# Substitutions in a nanobody against a DUF294 protein

The target was the DUF294 nucleotidyltransferase-like domain-containing protein from *Vibrio parahaemolyticus*.

Target sequence: MIEKISKCNSLESLSLLVKERQAVFEAMIESHLPANVIGQVLMMIYDAFTCRLIKLAERNVGLPPCNYAWFAAGSHARGEVHLGSDQDNALVLDDSATESDRIYFRHFAMYICKGLAECGYPLCNGHFMAATPKWNQPLFIWKQLYRKWANNPEYNMLLNLNVFLEVRFISGDRSLFDELNSERERCTKNNP

Starting nanobody, numbered sequentially along the chain: EVQLLESGGGEVQPGGSLRLSCAASGFTFSIYHMSWYRQAPGKQREWVSYISLIGFTIYAESVKGRFTISRDNAKNTLYLQMSSLRAEDTAVYYCAKLKGEASPNPRRRSILVWGQGTLVTVKP

Here is the predicted structure of the unmutated complex.
Amino acid sequence: MIEKISKCNSLESLSLLVKERQAVFEAMIESHLPANVIGQVLMMIYDAFTCRLIKLAERNVGLPPCNYAWFAAGSHARGEVHLGSDQDNALVLDDSATESDRIYFRHFAMYICKGLAECGYPLCNGHFMAATPKWNQPLFIWKQLYRKWANNPEYNMLLNLNVFLEVRFISGDRSLFDELNSERERCTKNNP
Amino acid sequence: EVQLLESGGGEVQPGGSLRLSCAASGFTFSIYHMSWYRQAPGKQREWVSYISLIGFTIYAESVKGRFTISRDNAKNTLYLQMSSLRAEDTAVYYCAKLKGEASPNPRRRSILVWGQGTLVTVKP
Repeated sequence: MIEKISKCNSLESLSLLVKERQAVFEAMIESHLPANVIGQVLMMIYDAFTCRLIKLAERNVGLPPCNYAWFAAGSHARGEVHLGSDQDNALVLDDSATESDRIYFRHFAMYICKGLAECGYPLCNGHFMAATPKWNQPLFIWKQLYRKWANNPEYNMLLNLNVFLEVRFISGDRSLFDELNSERERCTKNNP
Repeated sequence: EVQLLESGGGEVQPGGSLRLSCAASGFTFSIYHMSWYRQAPGKQREWVSYISLIGFTIYAESVKGRFTISRDNAKNTLYLQMSSLRAEDTAVYYCAKLKGEASPNPRRRSILVWGQGTLVTVKP
């Protein structure tokens, strides 16, 4: 299945593979695989869809104008995906991103998030998606967000921290994500 | 042979409007990203606007809100509607066909073909 996803050249052809995902899930259940193994396989399928949608966005919108990383949050970061799971994702941008670069990445993220919804990953009701401008930010803003959440234990701050407490790199600039993740770990370790 | 032919340039008073056209031939226009660039005398060529093959648009900060890029894939034509023109908009304007792996950011090399250019002069 993952190889088929990687070869799709349109959103339409990609969305047709939703039925095959259902069949893979059903086969794993009939084989009595542990829930954590099933979750890991569904996570790999989600990542394959995300990576392919990124390639389609690059073809249709244009190449990203600066370095970035696409990452998962919440249940997708933990490998706790099930068939009804919505999407939780975000973008971190290089600090050199201009205002026009930020406009590009809004459209880039919207293309991918809508594509994921067409592939059976519903839009997040809580808006924890890269298409939401708050979750599509340069690295220095992300560092400020984690510091703010860790130091201000208001309800809304703890809600946001809970969603972004665990994150997982999917695509883009690994070193950019690792800087974000290091700040996250530092902030959460110092403020348990 | 890939050709890009700009037209619609001319003289205009400050605050005036012009519409530039770029007639494309020799390639499948609808599957390429396109841009407008401009070059003032003695300056480097600078990016003005970008349009993706699906119609996503982005603008340089200096023209945002005053210029509108558009495309008509049935006519193989790229447009630049310019309004509220200023003296600093005086330049030769170029249509550009981009690589399939092109970025809207002018900091990356992405140009496959340049047009001939059309002169826009905004009187002082």

All structures and binding outcomes were computed, not measured experimentally.

## 1. P104M/R108L

The P104M/R108L variant was predicted to bind far less strongly than the starting design, which remained the current lead. In the binder's CDR3, P104 had rested against target Y104, and R108 had hydrogen-bonded to the backbone of target P64. The variant had no reliable placement. Losing either proline's rigidity or arginine's bond could have been responsible.

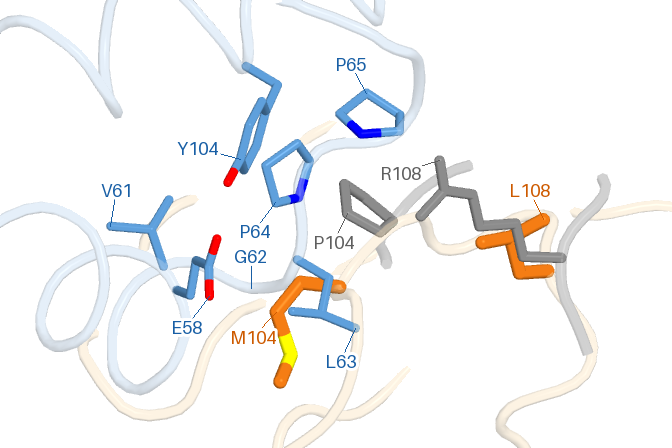
P104M/R108L overlaid on the earlier pose, with old side chains gray, new ones orange and target residues, including P64 and Y104, blue. Throughout, dashed lines are the polar contacts of just the one model drawn; the text follows the consensus of the predictions, so the two can differ.

## 2. I58Y

I58Y was expected to weaken binding greatly and was not kept. The CDR2 isoleucine had touched S100, I103 and Y104 on a target helix. With tyrosine, no dependable complex emerged, suggesting that this spot could not accommodate a bulky aromatic ring.

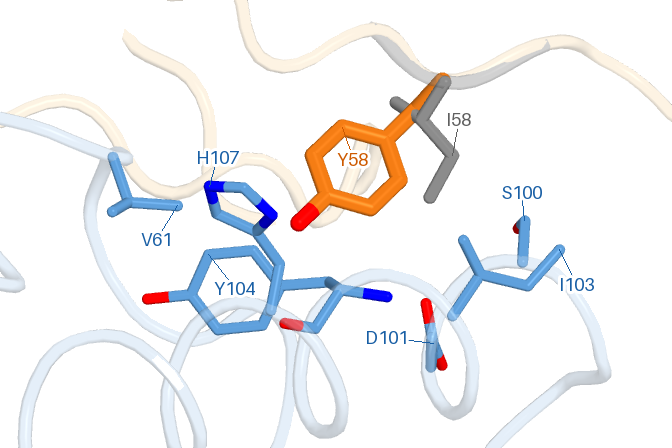
I58Y overlaid on the earlier pose beside target S100, I103 and Y104.

## 3. N105H

For N105H, predicted binding stayed about level with the current lead, so asparagine remained. In CDR3, N105 had touched target P65 and hydrogen-bonded to its backbone. Histidine instead met target S100 and bonded to target D101, while binder S103 lost its packing against target L63. The gains and losses apparently balanced.

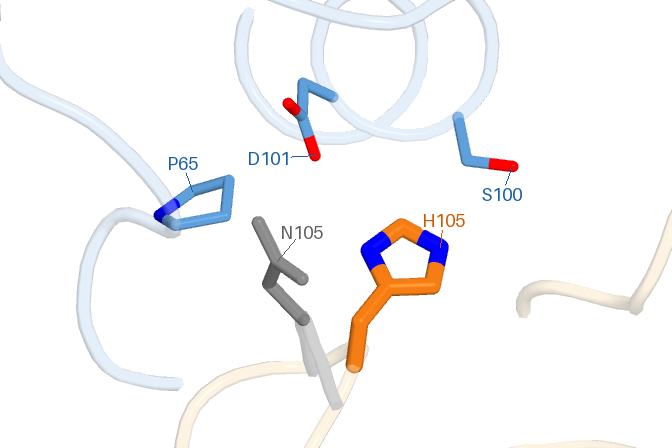
N105H with target P65, S100 and D101.

## 4. H33D/F56S

With H33D/F56S, modelled affinity fell sharply, and the lead stood. H33 in CDR1 had bonded to the backbone of target R59 and touched target N60. F56 in CDR2 had nestled among target V61, I103, Y104 and H107. The variant could not be placed reliably. Serine removed a large nonpolar surface, and aspartate cannot ordinarily donate a hydrogen bond, so either might have hurt.

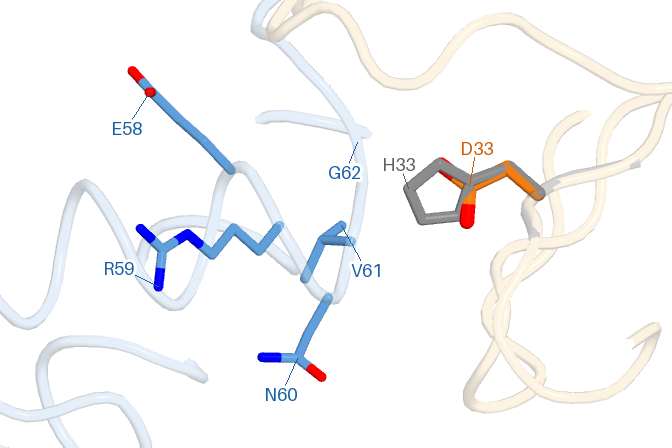
H33D overlaid on the earlier pose near target R59 and N60.

## 5. S52Y/I54D

S52Y/I54D was predicted to bind much more loosely than the current lead and was dropped. In CDR2, S52 had bonded to the backbone of target N60 and touched target V61, while I54 had lain against target N60 and Y111. No clear binding arrangement remained. Tyrosine may have crowded the backbone, or aspartate may have put a charge where nonpolar packing was needed.

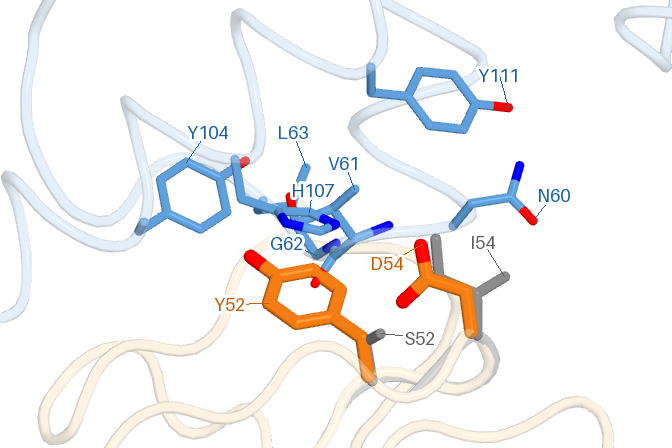
S52Y/I54D overlaid on the earlier pose near target N60, V61 and Y111.

## 6. H33Q/E101M

Judged against the current lead, H33Q/E101M greatly diminished predicted binding and was set aside. Binder H33 had engaged target R59 and N60, and E101 in CDR3 had leaned on target L63. The new contacts were uncertain. Glutamine can donate hydrogen bonds but lacks histidine's ring, a possible cost that could not be separated from the effect of methionine.

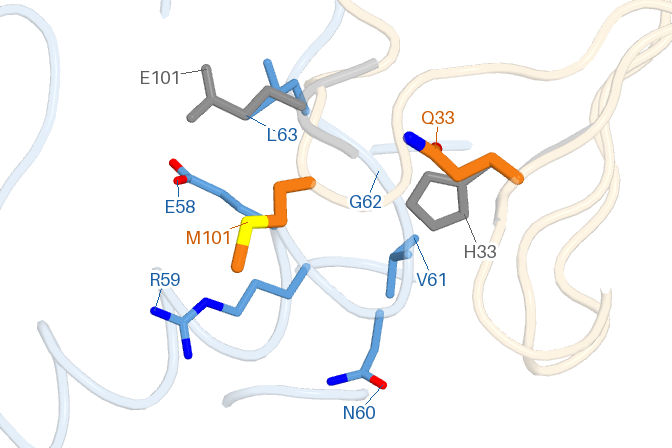
H33Q/E101M overlaid on the earlier pose near target R59, N60 and L63.

## 7. H33F/P104A

The H33F/P104A variant was computed to bind far less strongly than the current lead, which was retained. Binder H33 had bonded to the target backbone at R59, and binder P104 had met target Y104. The variant's position was unresolved. Phenylalanine offered a ring without hydrogen-bonding atoms, while alanine may have loosened CDR3.

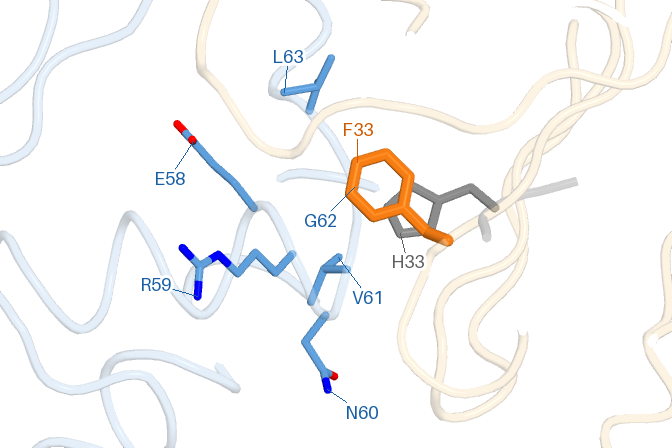
H33F with target R59, N60 and their neighbours.

## 8. G100E

G100E was expected to strengthen binding, and this variant became the current lead. Neither glycine nor glutamate at this CDR3 position made a steady target contact at this stage, so the contacts did not explain the gain. Replacing a flexible glycine may have steadied the loop.

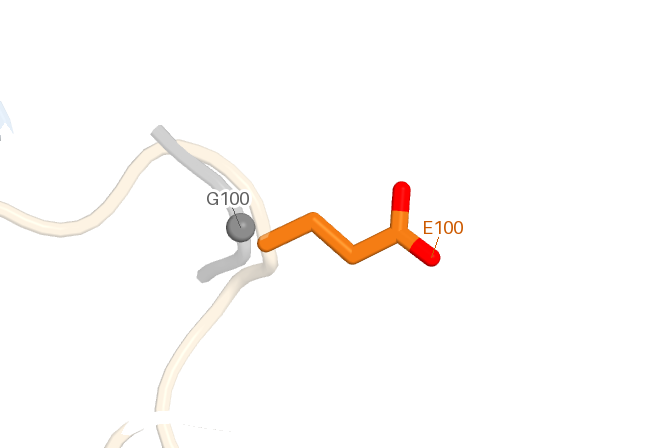
G100E, with no target residue close enough to be drawn.

## 9. F56L

For F56L, predicted binding deteriorated severely relative to the current lead, so phenylalanine stayed. Its ring had reached from CDR2 to target V61, I103, Y104 and H107, whereas leucine gave no trustworthy complex. This single substitution suggested that hydrophobicity alone was insufficient and that the ring's size or flat shape mattered.

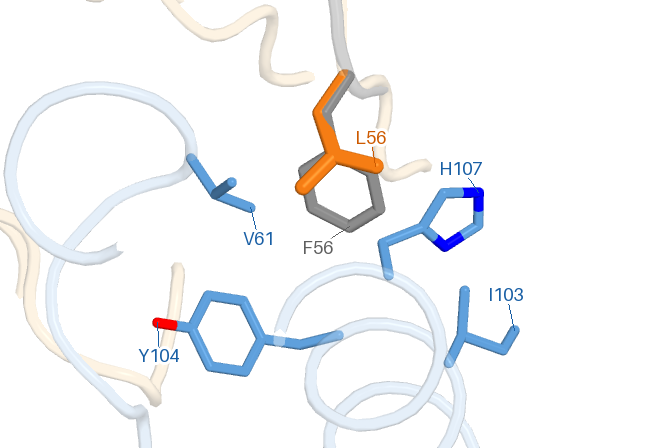
F56L overlaid on the earlier pose among target V61, I103, Y104 and H107.

## 10. L53T/F56P

With L53T/F56P, computed affinity dropped steeply, and the lead was unchanged. In CDR2, L53 had touched target N60, and F56 had spanned the patch around target V61 and Y104. No convincing fit emerged. Losing the aromatic ring may have been enough, as with F56L, leaving threonine's effect unknown.

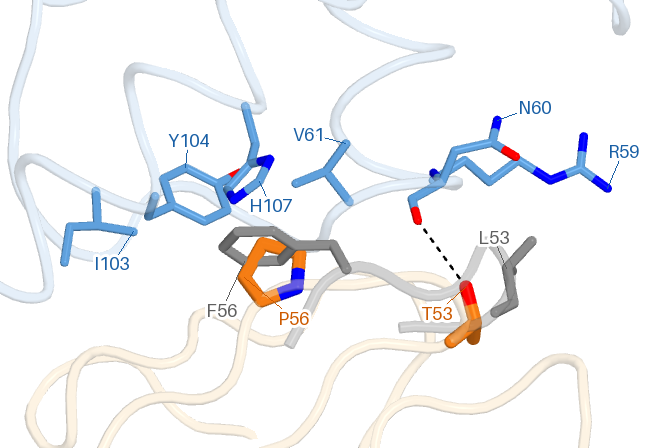
L53T/F56P with target N60, V61, Y104 and H107.

## 11. I58T/R108T

I58T/R108T was modelled as a much looser binder than the current lead and was discarded. In the lead, binder I58 had packed against target S100, which the smaller, more polar threonine only grazed. Binder R108 had brushed target P64 and P65, but its replacement made no lasting contact. Binder S103 also lost its packing with target L63, and binder N105 released target P65, suggesting a wider disturbance of CDR3.

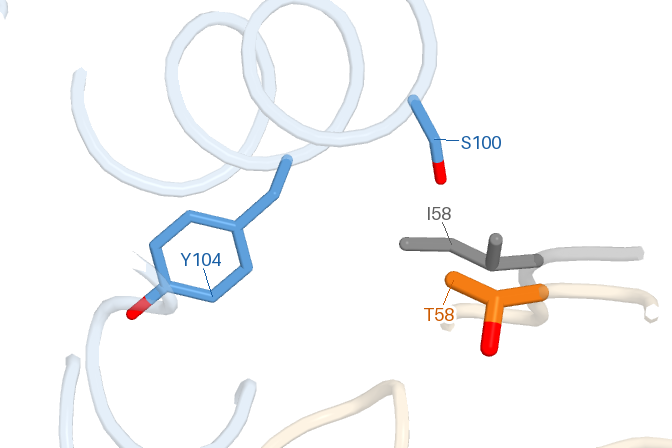
I58T with target S100 and Y104.

## 12. S52G/I58D

Against the current lead, S52G/I58D gave far poorer predicted binding, and neither CDR2 substitution was kept. Glycine removed the hydroxyl that had bonded to the backbone of target N60, while aspartate replaced the hydrocarbon beside target S100 with a charge. Either could account for the lack of a well-defined complex.

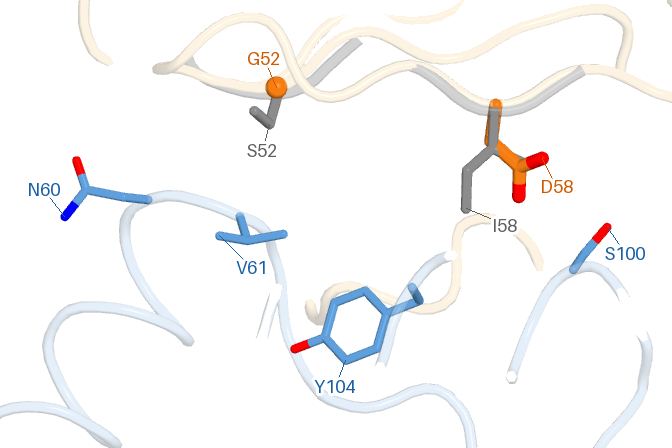
S52G/I58D overlaid on the earlier pose near target N60, V61 and S100.

## 13. S103R/P104A

The S103R/P104A variant was predicted to bind less strongly than the current lead and was not adopted. In CDR3, arginine kept serine's packing against target L63 but bonded to the target backbone at P64 instead of L63. Alanine retained proline's contact with target Y104, lost target G62 and gained a backbone-to-backbone bond with target L63. Binder N105 lost its bond to target P65. The new bonds apparently did not repay the losses.

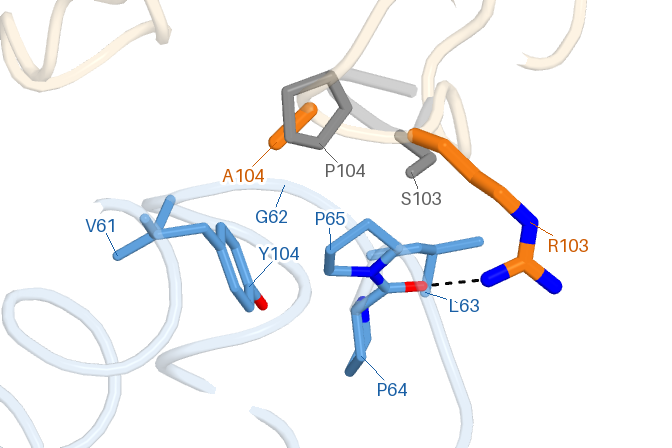
S103R/P104A with target G62, L63, P64 and Y104.

## 14. I54T

I54T was expected to weaken binding greatly, so the lead kept isoleucine. This CDR2 residue had lain against target N60 and Y111, and the threonine variant had no reliable orientation. Consistent with the earlier pair containing I54D, the site seemed to need a larger nonpolar side chain against the target tyrosine.

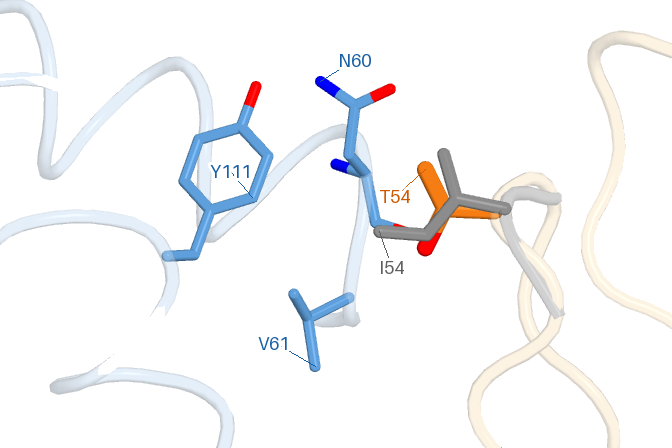
I54T overlaid on the earlier pose near target N60, V61 and Y111.

## 15. F56L/P104F

For F56L/P104F, modelled binding deteriorated sharply, leaving the current lead in place. Binder F56 had covered the patch around target V61 and Y104, and binder P104 had touched target G62 and Y104. The new interface could not be established. Because F56L alone had been so damaging, the pair revealed little about P104F.

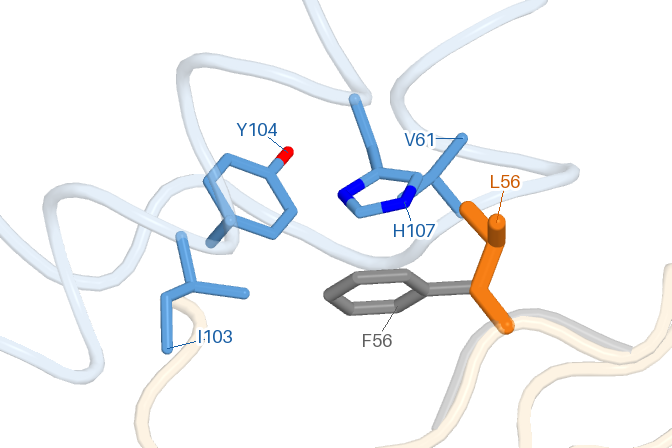
F56L overlaid on the earlier pose beside target V61, I103, Y104 and H107.

## 16. I31D/I58L

With I31D/I58L, predicted affinity rose, and both substitutions joined G100E in the current lead. In CDR1, I31 had made no steady contact, whereas D31 hydrogen-bonded through its backbone to target R59. In CDR2, leucine kept the contact with target S100 and added target I103. Binder L53 also gained packing against target R59. Aspartate's charge may have suited that arginine, and leucine may have fitted the helix better, but neither was tested alone.

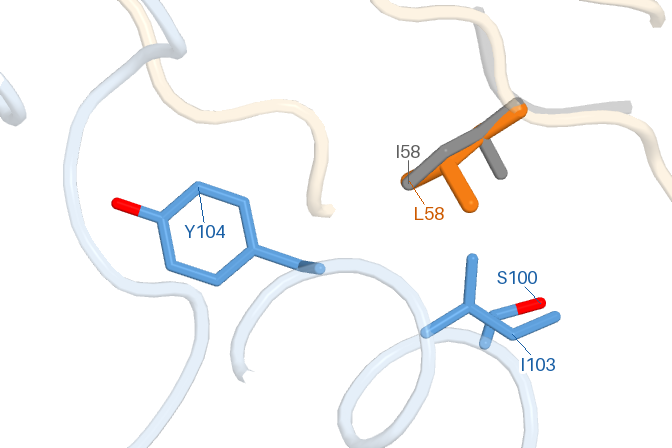
I58L with target S100, I103 and Y104.

## 17. A102V/N105G

A102V/N105G was predicted to bind more tightly than the current lead and replaced it. In CDR3, valine preserved alanine's backbone-to-backbone bond with target L63. Glycine gave up asparagine's contacts with target P65, while binder S103 gained a bond to the backbone of target P64. The loop may have settled more favorably, though neither substitution could be credited separately.

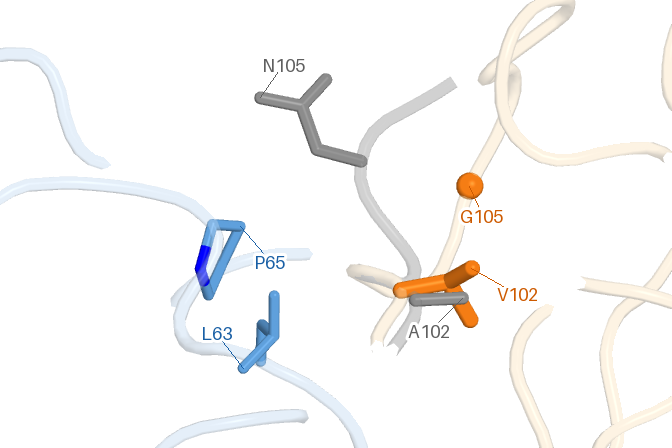
A102V/N105G with target L63 and P65.

## 18. H33F/Y50K

Judged against the current lead, H33F/Y50K greatly reduced predicted binding and was not carried forward. H33 in CDR1 and Y50 in CDR2 had bonded to the target backbone at R59 and V61, respectively. The variant found no credible placement. Phenylalanine could not supply histidine's bond, and flexible, charged lysine may have been a poor substitute for tyrosine.

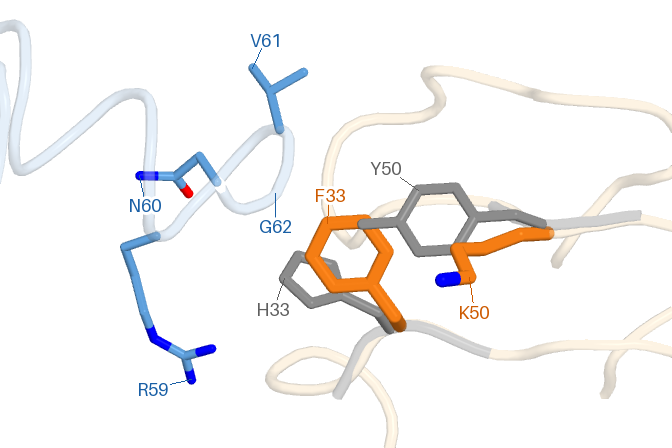
H33F/Y50K overlaid on the earlier pose near target R59, N60 and V61.

## The final design and what the target favors

The best variant carried I31D/I58L/G100E/A102V/N105G. It was predicted to bind far better than the starting design, with a confidently modelled interface. In this complex, binder E100 engaged target R59 through packing, a backbone hydrogen bond and a salt bridge, none of which had been steady when it was introduced.

Final sequence: EVQLLESGGGEVQPGGSLRLSCAASGFTFSDYHMSWYRQAPGKQREWVSYISLIGFTLYAESVKGRFTISRDNAKNTLYLQMSSLRAEDTAVYYCAKLKEEVSPGPRRRSILVWGQGTLVTVKP

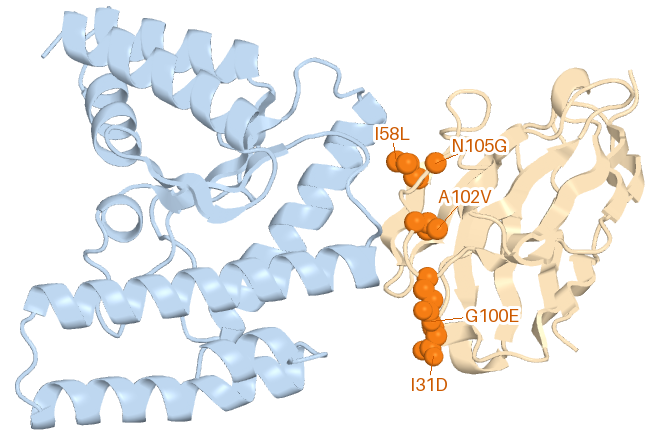
The whole final complex, with the target pale blue, the binder pale orange and side chains that differ from the start as orange spheres.

The predictions favored a nonpolar CDR2 face against the target helices, with an aromatic ring at binder position 56 and branched hydrocarbons at 54 and 58. Beside it, binder H33, Y50, S52 and S103, together with the backbone of V102, supplied hydrogen bonds to the target backbone between R59 and P64. The best design also placed acidic residues at binder positions 31 and 100 near target R59, kept P104, and managed without a side chain at 105.

The predictions argued most directly against leucine at binder position 56, threonine at 54 and tyrosine at 58. Paired substitutions gave more tentative grounds to avoid small polar or charged residues at 58, and to leave binder H33, Y50, S52 and P104 unchanged.